Side-chain swaps in a minibinder against isochorismatase hydrolase

The starting design is a 90-residue minibinder that rests three helices and nearby loops against a bacterial isochorismatase hydrolase. Every structure and outcome here reflects a computer prediction of the interface, with nothing measured in a lab.

Target sequence: MVIDMQNDYLWEKRKSKFAYDTEQLVASVNRLIHEYSDSGNDVIYIRHIIQDLPTNRLLFGFSIAGTEGAELYSGVDIVSELCFDKLFGDAFTNKQLLALFRKNSYDELHICGIDEYGCVTSTACGAVKRHIPVRIIRSGTATVFTEKKAAKYRKKLETAGVEYI

Starting design: SSFQEQLNFFKQFARQAAKEVQDLINLVLIDKGSGVDEEDRAEAKKLLALKKRLEAIAAADIKSYEDIVKSTRDLKRYLQKNFDWDDADN

Binder helix 1 sets F9 and F13 into a hydrophobic patch that includes target L53, F60, L87 and F88, while helix 3 covers target T55, L58 and L59. Acidic binder residues in and just before helix 2 pair with target K152 and K156, and the binder's tail reaches target K15 and K17. Each variant is made from, and compared with, the best design so far, called the current lead.

Binder I30, in the loop after helix 1, touches target T159 and A160 and makes a backbone hydrogen bond to target K156. Does the I30V variant hold the target more tightly?

Result: Seemingly not; its predicted grip stays similar, and I30 stays. Valine keeps the hydrogen bond and rests against target K156 and T159, so a smaller branched side chain appears sufficient.

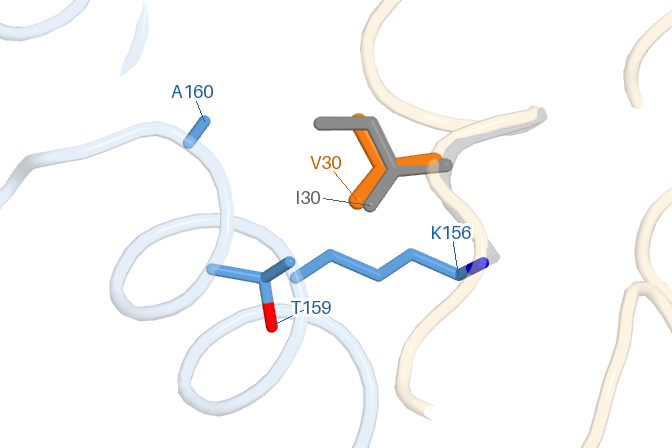
I30V beside target K156, T159 and A160, with the old side chain gray, the new one orange and target residues blue. In every panel, a dashed line is a polar contact in that particular model; the text follows the consensus of the predictions, so the two can differ.

Binder E39, on helix 2, forms a salt bridge with target K152. Does E39M strengthen or weaken the complex?

Result: It weakens the modelled complex and is dropped. The variant cannot be placed reliably, so its contacts are unknown, but losing a negative charge opposite a lysine is a likely cause.

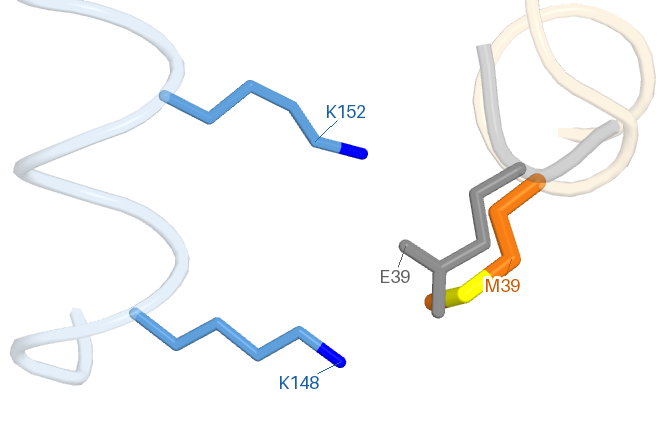
E39M laid onto the earlier design's pose, near target K148 and K152.

Binder F13, on helix 1, lies against target F60 and F88. Does the F13D variant retain, exceed or fall short of the current lead's binding?

Result: It falls far short in the prediction, with no dependable pose, and F13 stays. Aspartate removes an aromatic ring and would put a charge among hydrophobic groups, where shedding its water is probably costly.

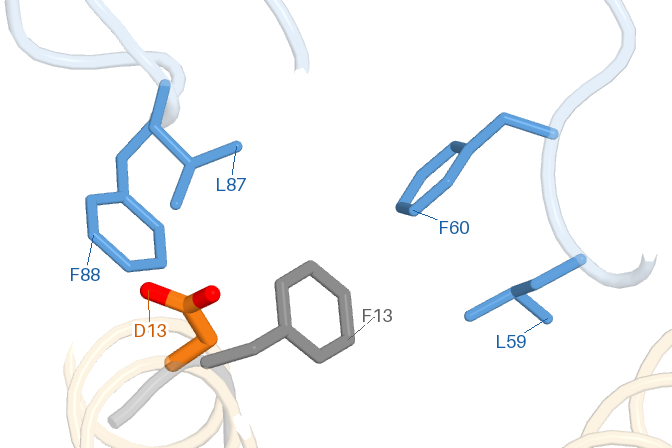
F13D laid onto the earlier design's pose, near target L59, F60, L87 and F88.

Binder L27, on helix 1, touches target K156 and L157, while binder D40, on helix 2, forms salt bridges with target K152 and K156. How do L27Q and D40T together affect recognition of the target?

Result: Predicted recognition suffers greatly, and neither swap is kept. No trustworthy pose emerges. The pair removes both a hydrophobic side chain and a complementary charge, and either loss, or both, could be responsible.

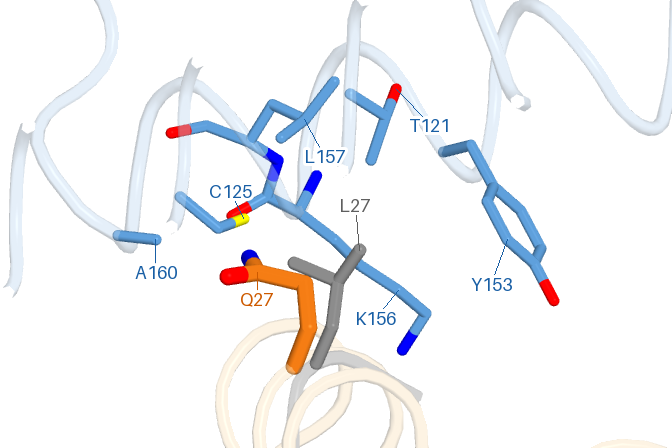
L27Q laid onto the earlier design's pose, near target C125, Y153, K156 and L157.

Binder D86, in the tail, forms a salt bridge with target K15 and touches target K17. Should D86P go into the affinity-maturation round?

Result: Yes; it is predicted to boost binding and joins the current lead. Proline nestles against target K15, K17, F18 and F62, and binder D84 gains a backbone hydrogen bond to target K17. Broader packing and a stiffer tail plausibly outweigh the lost salt bridge.

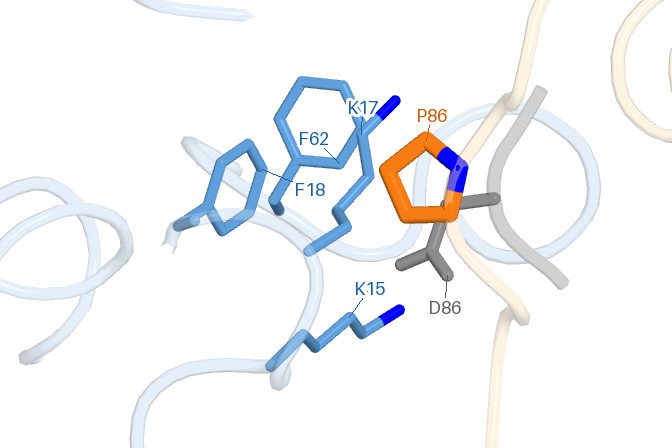
D86P with target K15, K17, F18 and F62.

Binder Q16, on helix 1, leans on target F88. Does the Q16G variant grip the target more tightly?

Result: Seemingly yes; its computed grip improves, and Q16G is carried forward. Glycine only grazes target F88, but binder E20 now packs against target G89, and binder E43 hydrogen-bonds to target Y153. Although glycine usually destabilizes helices, removing bulk here may let the binder settle better.

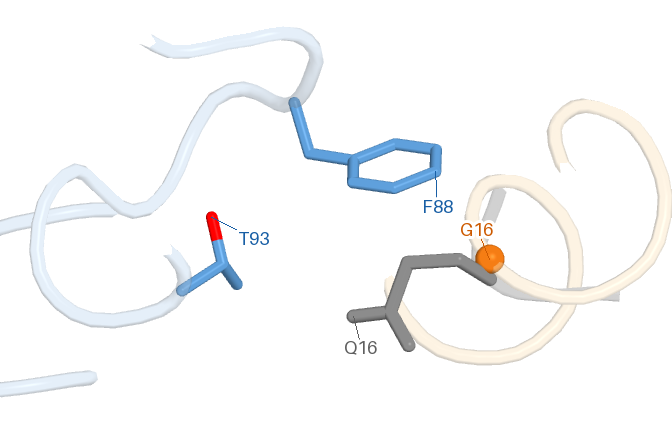
Q16G with target F88 and T93.

Binder D87, in the tail, makes a backbone hydrogen bond to target K15. Does D87G make the complex stronger or weaker?

Result: Neither, by prediction, so the current lead stands. Glycine brushes target K15, F60 and F62, and the unchanged outcome suggests that the aspartate contributes little.

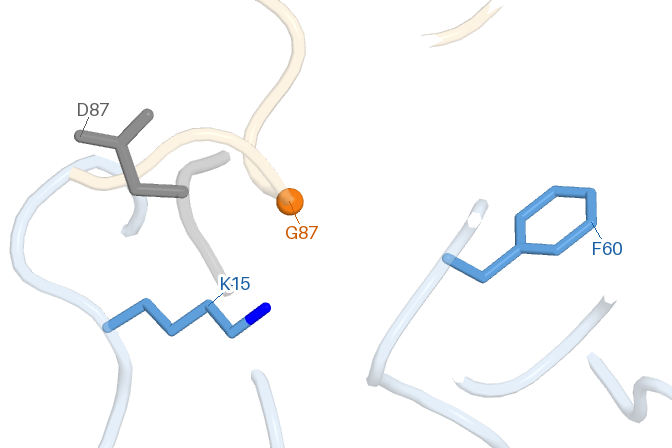
D87G with target K15 and F60.

Binder W85, also in the tail, hydrogen-bonds to the backbone of target L59 and lies against target F60 and F62. Does the W85V variant match, surpass or trail the current lead?

Result: It trails in predicted binding, and W85 stays. Valine finds no lasting contact, and binder P86 loses touch with target F18. Valine probably lacks the reach for this aromatic patch, and its side chain cannot donate a hydrogen bond.

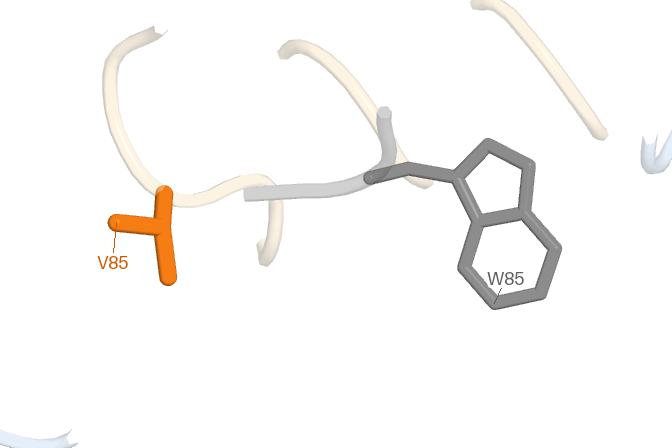
W85V with the old binder laid onto the new pose and no target residue close enough to draw.

Binder F9, on helix 1, sits among target Q51, L53, N56 and L87. What does F9Y do to recognition of the target?

Result: Modelled recognition suffers, and F9 stays. Tyrosine keeps those neighbours and adds a hydrogen bond to target N56, but binder Q6 loses its hydrogen bonds to target T55 and its contact with target P54. Accommodating the hydroxyl may shift the helix, costing more than the new bond returns.

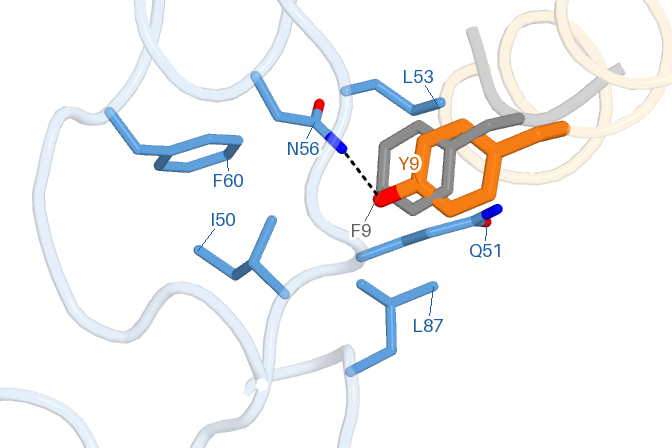
F9Y among target I50, Q51, L53, N56, F60 and L87.

Binder D84, in the tail, touches target K17 and forms a salt bridge with it. Does D84G belong in the affinity-maturation round?

Result: It is optional; predicted binding seems unaffected, and the swap is left out. Glycine hardly reaches target K17, so this salt bridge appears dispensable, perhaps because water competes for both charges.

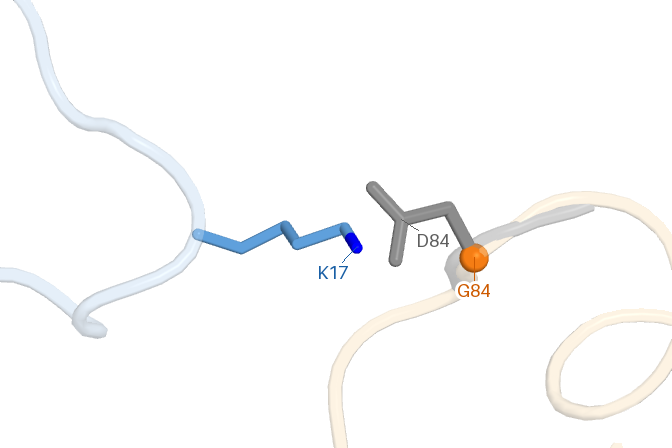
D84G beside target K17.

Binder V28, at the end of helix 1, touches target Y153 and makes a backbone hydrogen bond to target K156. Does the V28W variant hold on more firmly?

Result: Seemingly not; its predicted grip loosens sharply, and V28 stays. Tryptophan lies against target K148 and K152 instead. Binder D23 loses its salt bridge to target K129, and binder E20 its hydrogen bond to the backbone of target D90. The large ring probably cannot fit the valine's space and pushes the binder out of position.

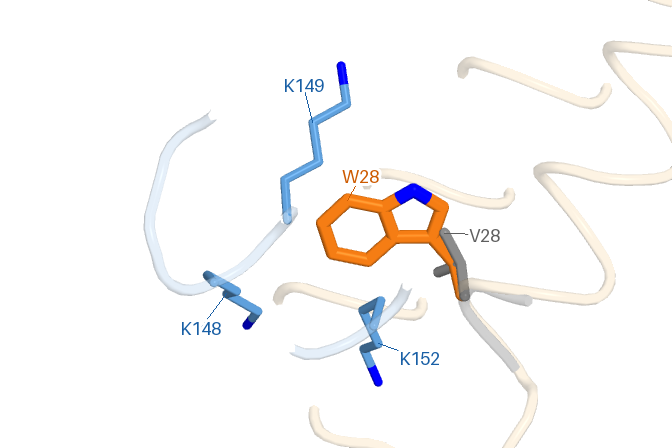
V28W with the old binder laid onto the new pose, near target K148, K149 and K152.

Binder K32, in the loop after helix 1, touches target K155 and K156, with its positive charge close to that of K156. Does K32G strengthen or weaken the complex?

Result: It does neither in the model, and K32 stays. Glycine skims target K155, K156 and T159. Any relief from repulsion may be offset elsewhere, since salt bridges from binder E39 to target K148 and from binder E43 to target K149 disappear.

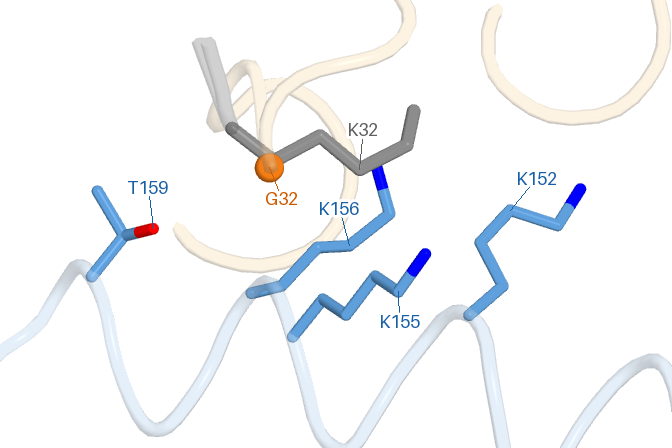
K32G with target K152, K155, K156 and T159.

Binder Y65, on helix 3, makes only glancing contact with target P54. Does the Y65F variant retain, exceed or fall short of the current lead's binding?

Result: It retains the predicted binding, and the current lead is unchanged. Phenylalanine has no consistent target contact, suggesting that the hydroxyl matters little at this edge of the interface.

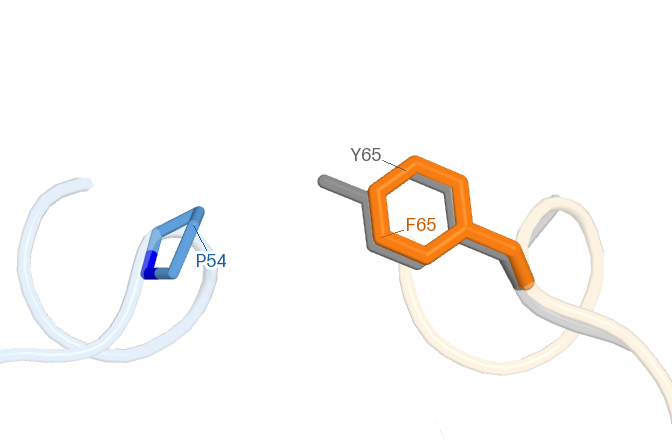
Y65F near target P54.

Binder Q12, on helix 1, just grazes target F88, and binder L75, on helix 3, rests on target L59. How do Q12Y and L75F together change recognition?

Result: Predicted recognition improves, and both swaps enter the current lead. Tyrosine lies against target L87 and F88, while phenylalanine keeps the contact with target L59. Fuller coverage of hydrophobic surface is a plausible reason, though neither swap can be credited separately.

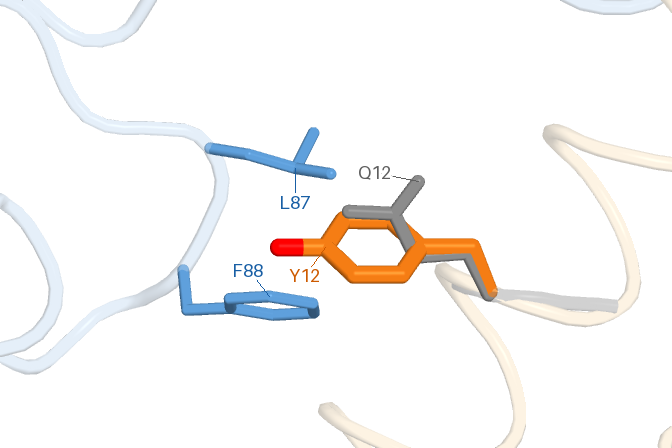
Q12Y with target L87 and F88.

In this updated design, binder D87 still makes its backbone hydrogen bond from the tail to target K15. Should D87G go into affinity maturation on this background?

Result: It is optional; computed binding again seems unaffected, and D87 stays. Glycine only brushes target K15. Binder P86 regains contact with target F18, while binder D84 loses its backbone hydrogen bond to target K17, changes that may roughly cancel.

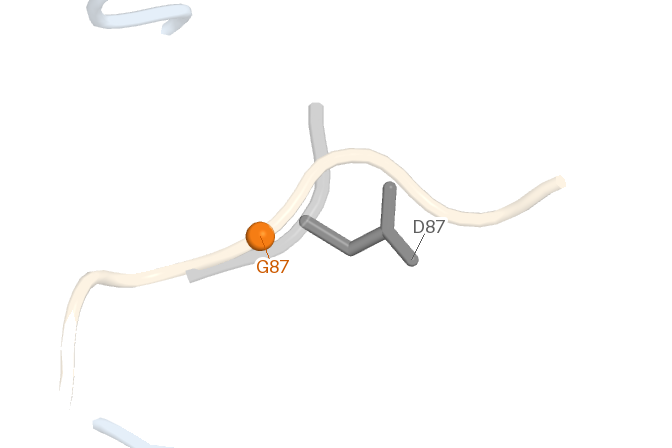
D87G, with no target residue close enough to draw.

Binder Y12, on helix 1, covers target L87 and F88. Does the Y12M variant hold the target more tightly?

Result: Seemingly not; its modelled grip stays similar, and Y12 stays. Methionine covers the same target residues, so a flexible hydrophobic side chain apparently serves about as well as a ring.

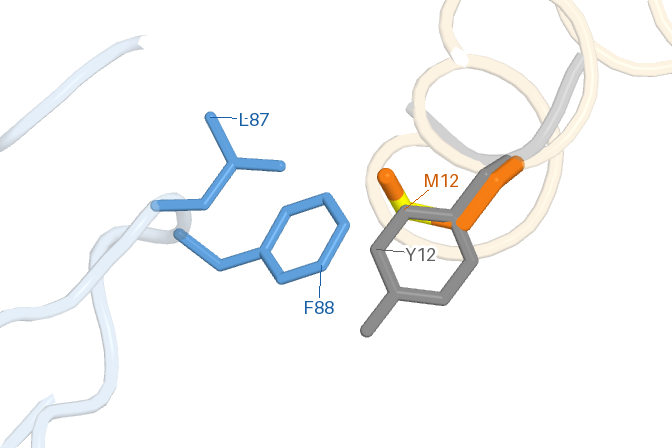
Y12M with target L87 and F88.

Binder loop residue I30 touches target K156, T159 and A160, with a backbone hydrogen bond to K156. On helix 3, binder I68 scarcely reaches target T55, and binder T72 meets target T55, L58 and L59. Do I30L, I68L and T72V together strengthen or weaken the complex?

Result: They strengthen the predicted complex, and all are carried forward. Binder L30 keeps the hydrogen bond and touches target T159 and A160, binder L68 settles on target T55, and binder V72 keeps the threonine's neighbours. Binder E5 also gains contacts with target Q51 and L53, and binder F10 with target L59. Exchanging a hydroxyl for a methyl beside leucines may help, as may a closer fit at position 68, but the contributions cannot be separated.

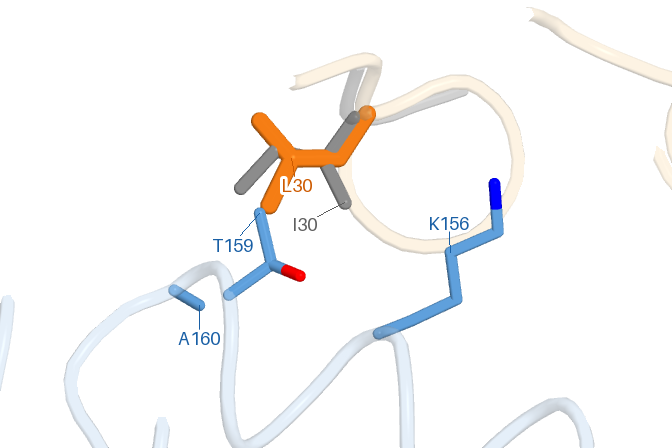
I30L with target K156, T159 and A160.

On helix 1, binder F10 touches target L59 and binder F13 touches target F60 and L87; on helix 3, binder L68 rests on target T55. Does a variant with F10I, F13L and L68R match, surpass or trail the current lead?

Result: It trails far behind in predicted binding, and none of the swaps is kept. Binder I10 has no stable contact, although binder L13 reaches target F60, L87 and F88 and binder R68 still meets target T55. Binder Q6 loses its hydrogen bond to the backbone of target T55. Smaller side chains may underfill the hydrophobic patch, or the added charge may fit poorly; no single swap can be blamed.

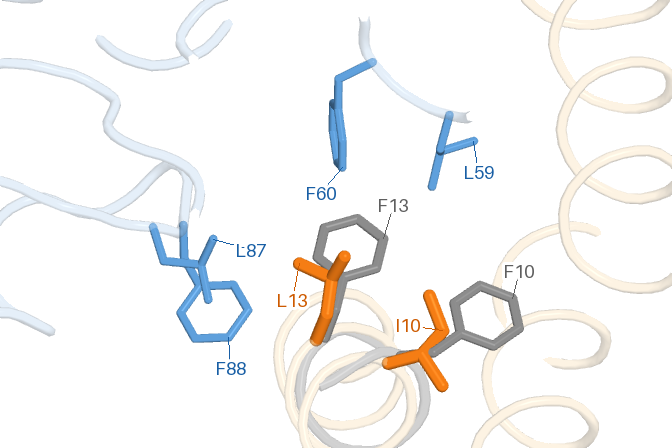
F13L and F10I with target L59, F60, L87 and F88.

The best design overall carries Q12Y, Q16G, I30L, I68L, T72V, L75F and D86P. It is predicted to bind far better than the start, and its interface is modelled with confidence.

Final design: SSFQEQLNFFKYFARGAAKEVQDLINLVLLDKGSGVDEEDRAEAKKLLALKKRLEAIAAADIKSYEDLVKSVRDFKRYLQKNFDWPDADN

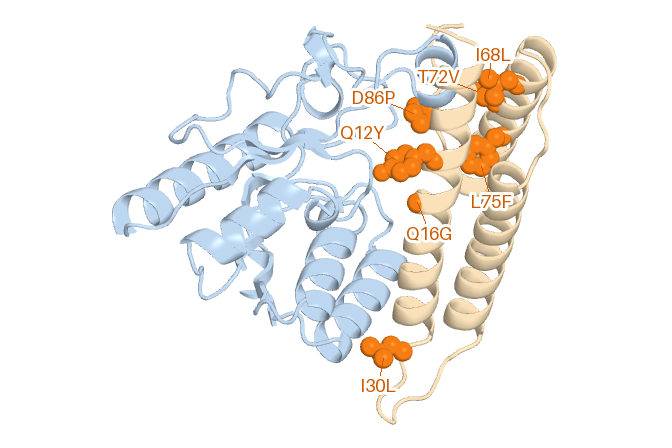
The whole final complex, with the target pale blue, the binder pale orange and side chains that differ from the start as orange spheres.

Against this target, the predictions favor close hydrophobic coverage of target L53, L59, F60, F62, L87 and F88. On the binder, that means phenylalanine at 9 and 13, tryptophan at 85 and proline at 86, with glycine preferred over glutamine at 16. Binder F10, L68, V72, F75 and tyrosine or methionine at 12 fit this picture, though evidence for their benefit comes from combined swaps.

Along the target's lysine-rich helix, the predictions favor an acidic binder residue at 39 and a compact valine at 28, with binder L27 and D40 supported as a pair. Binder positions 30, 32, 65, 84 and 87 tolerate the swaps tried. The predictions argue against an acid at binder 13, a hydroxyl on the ring at 9, a bulky ring at 28, a short side chain at 85, and losing the negative charge that faces target K152.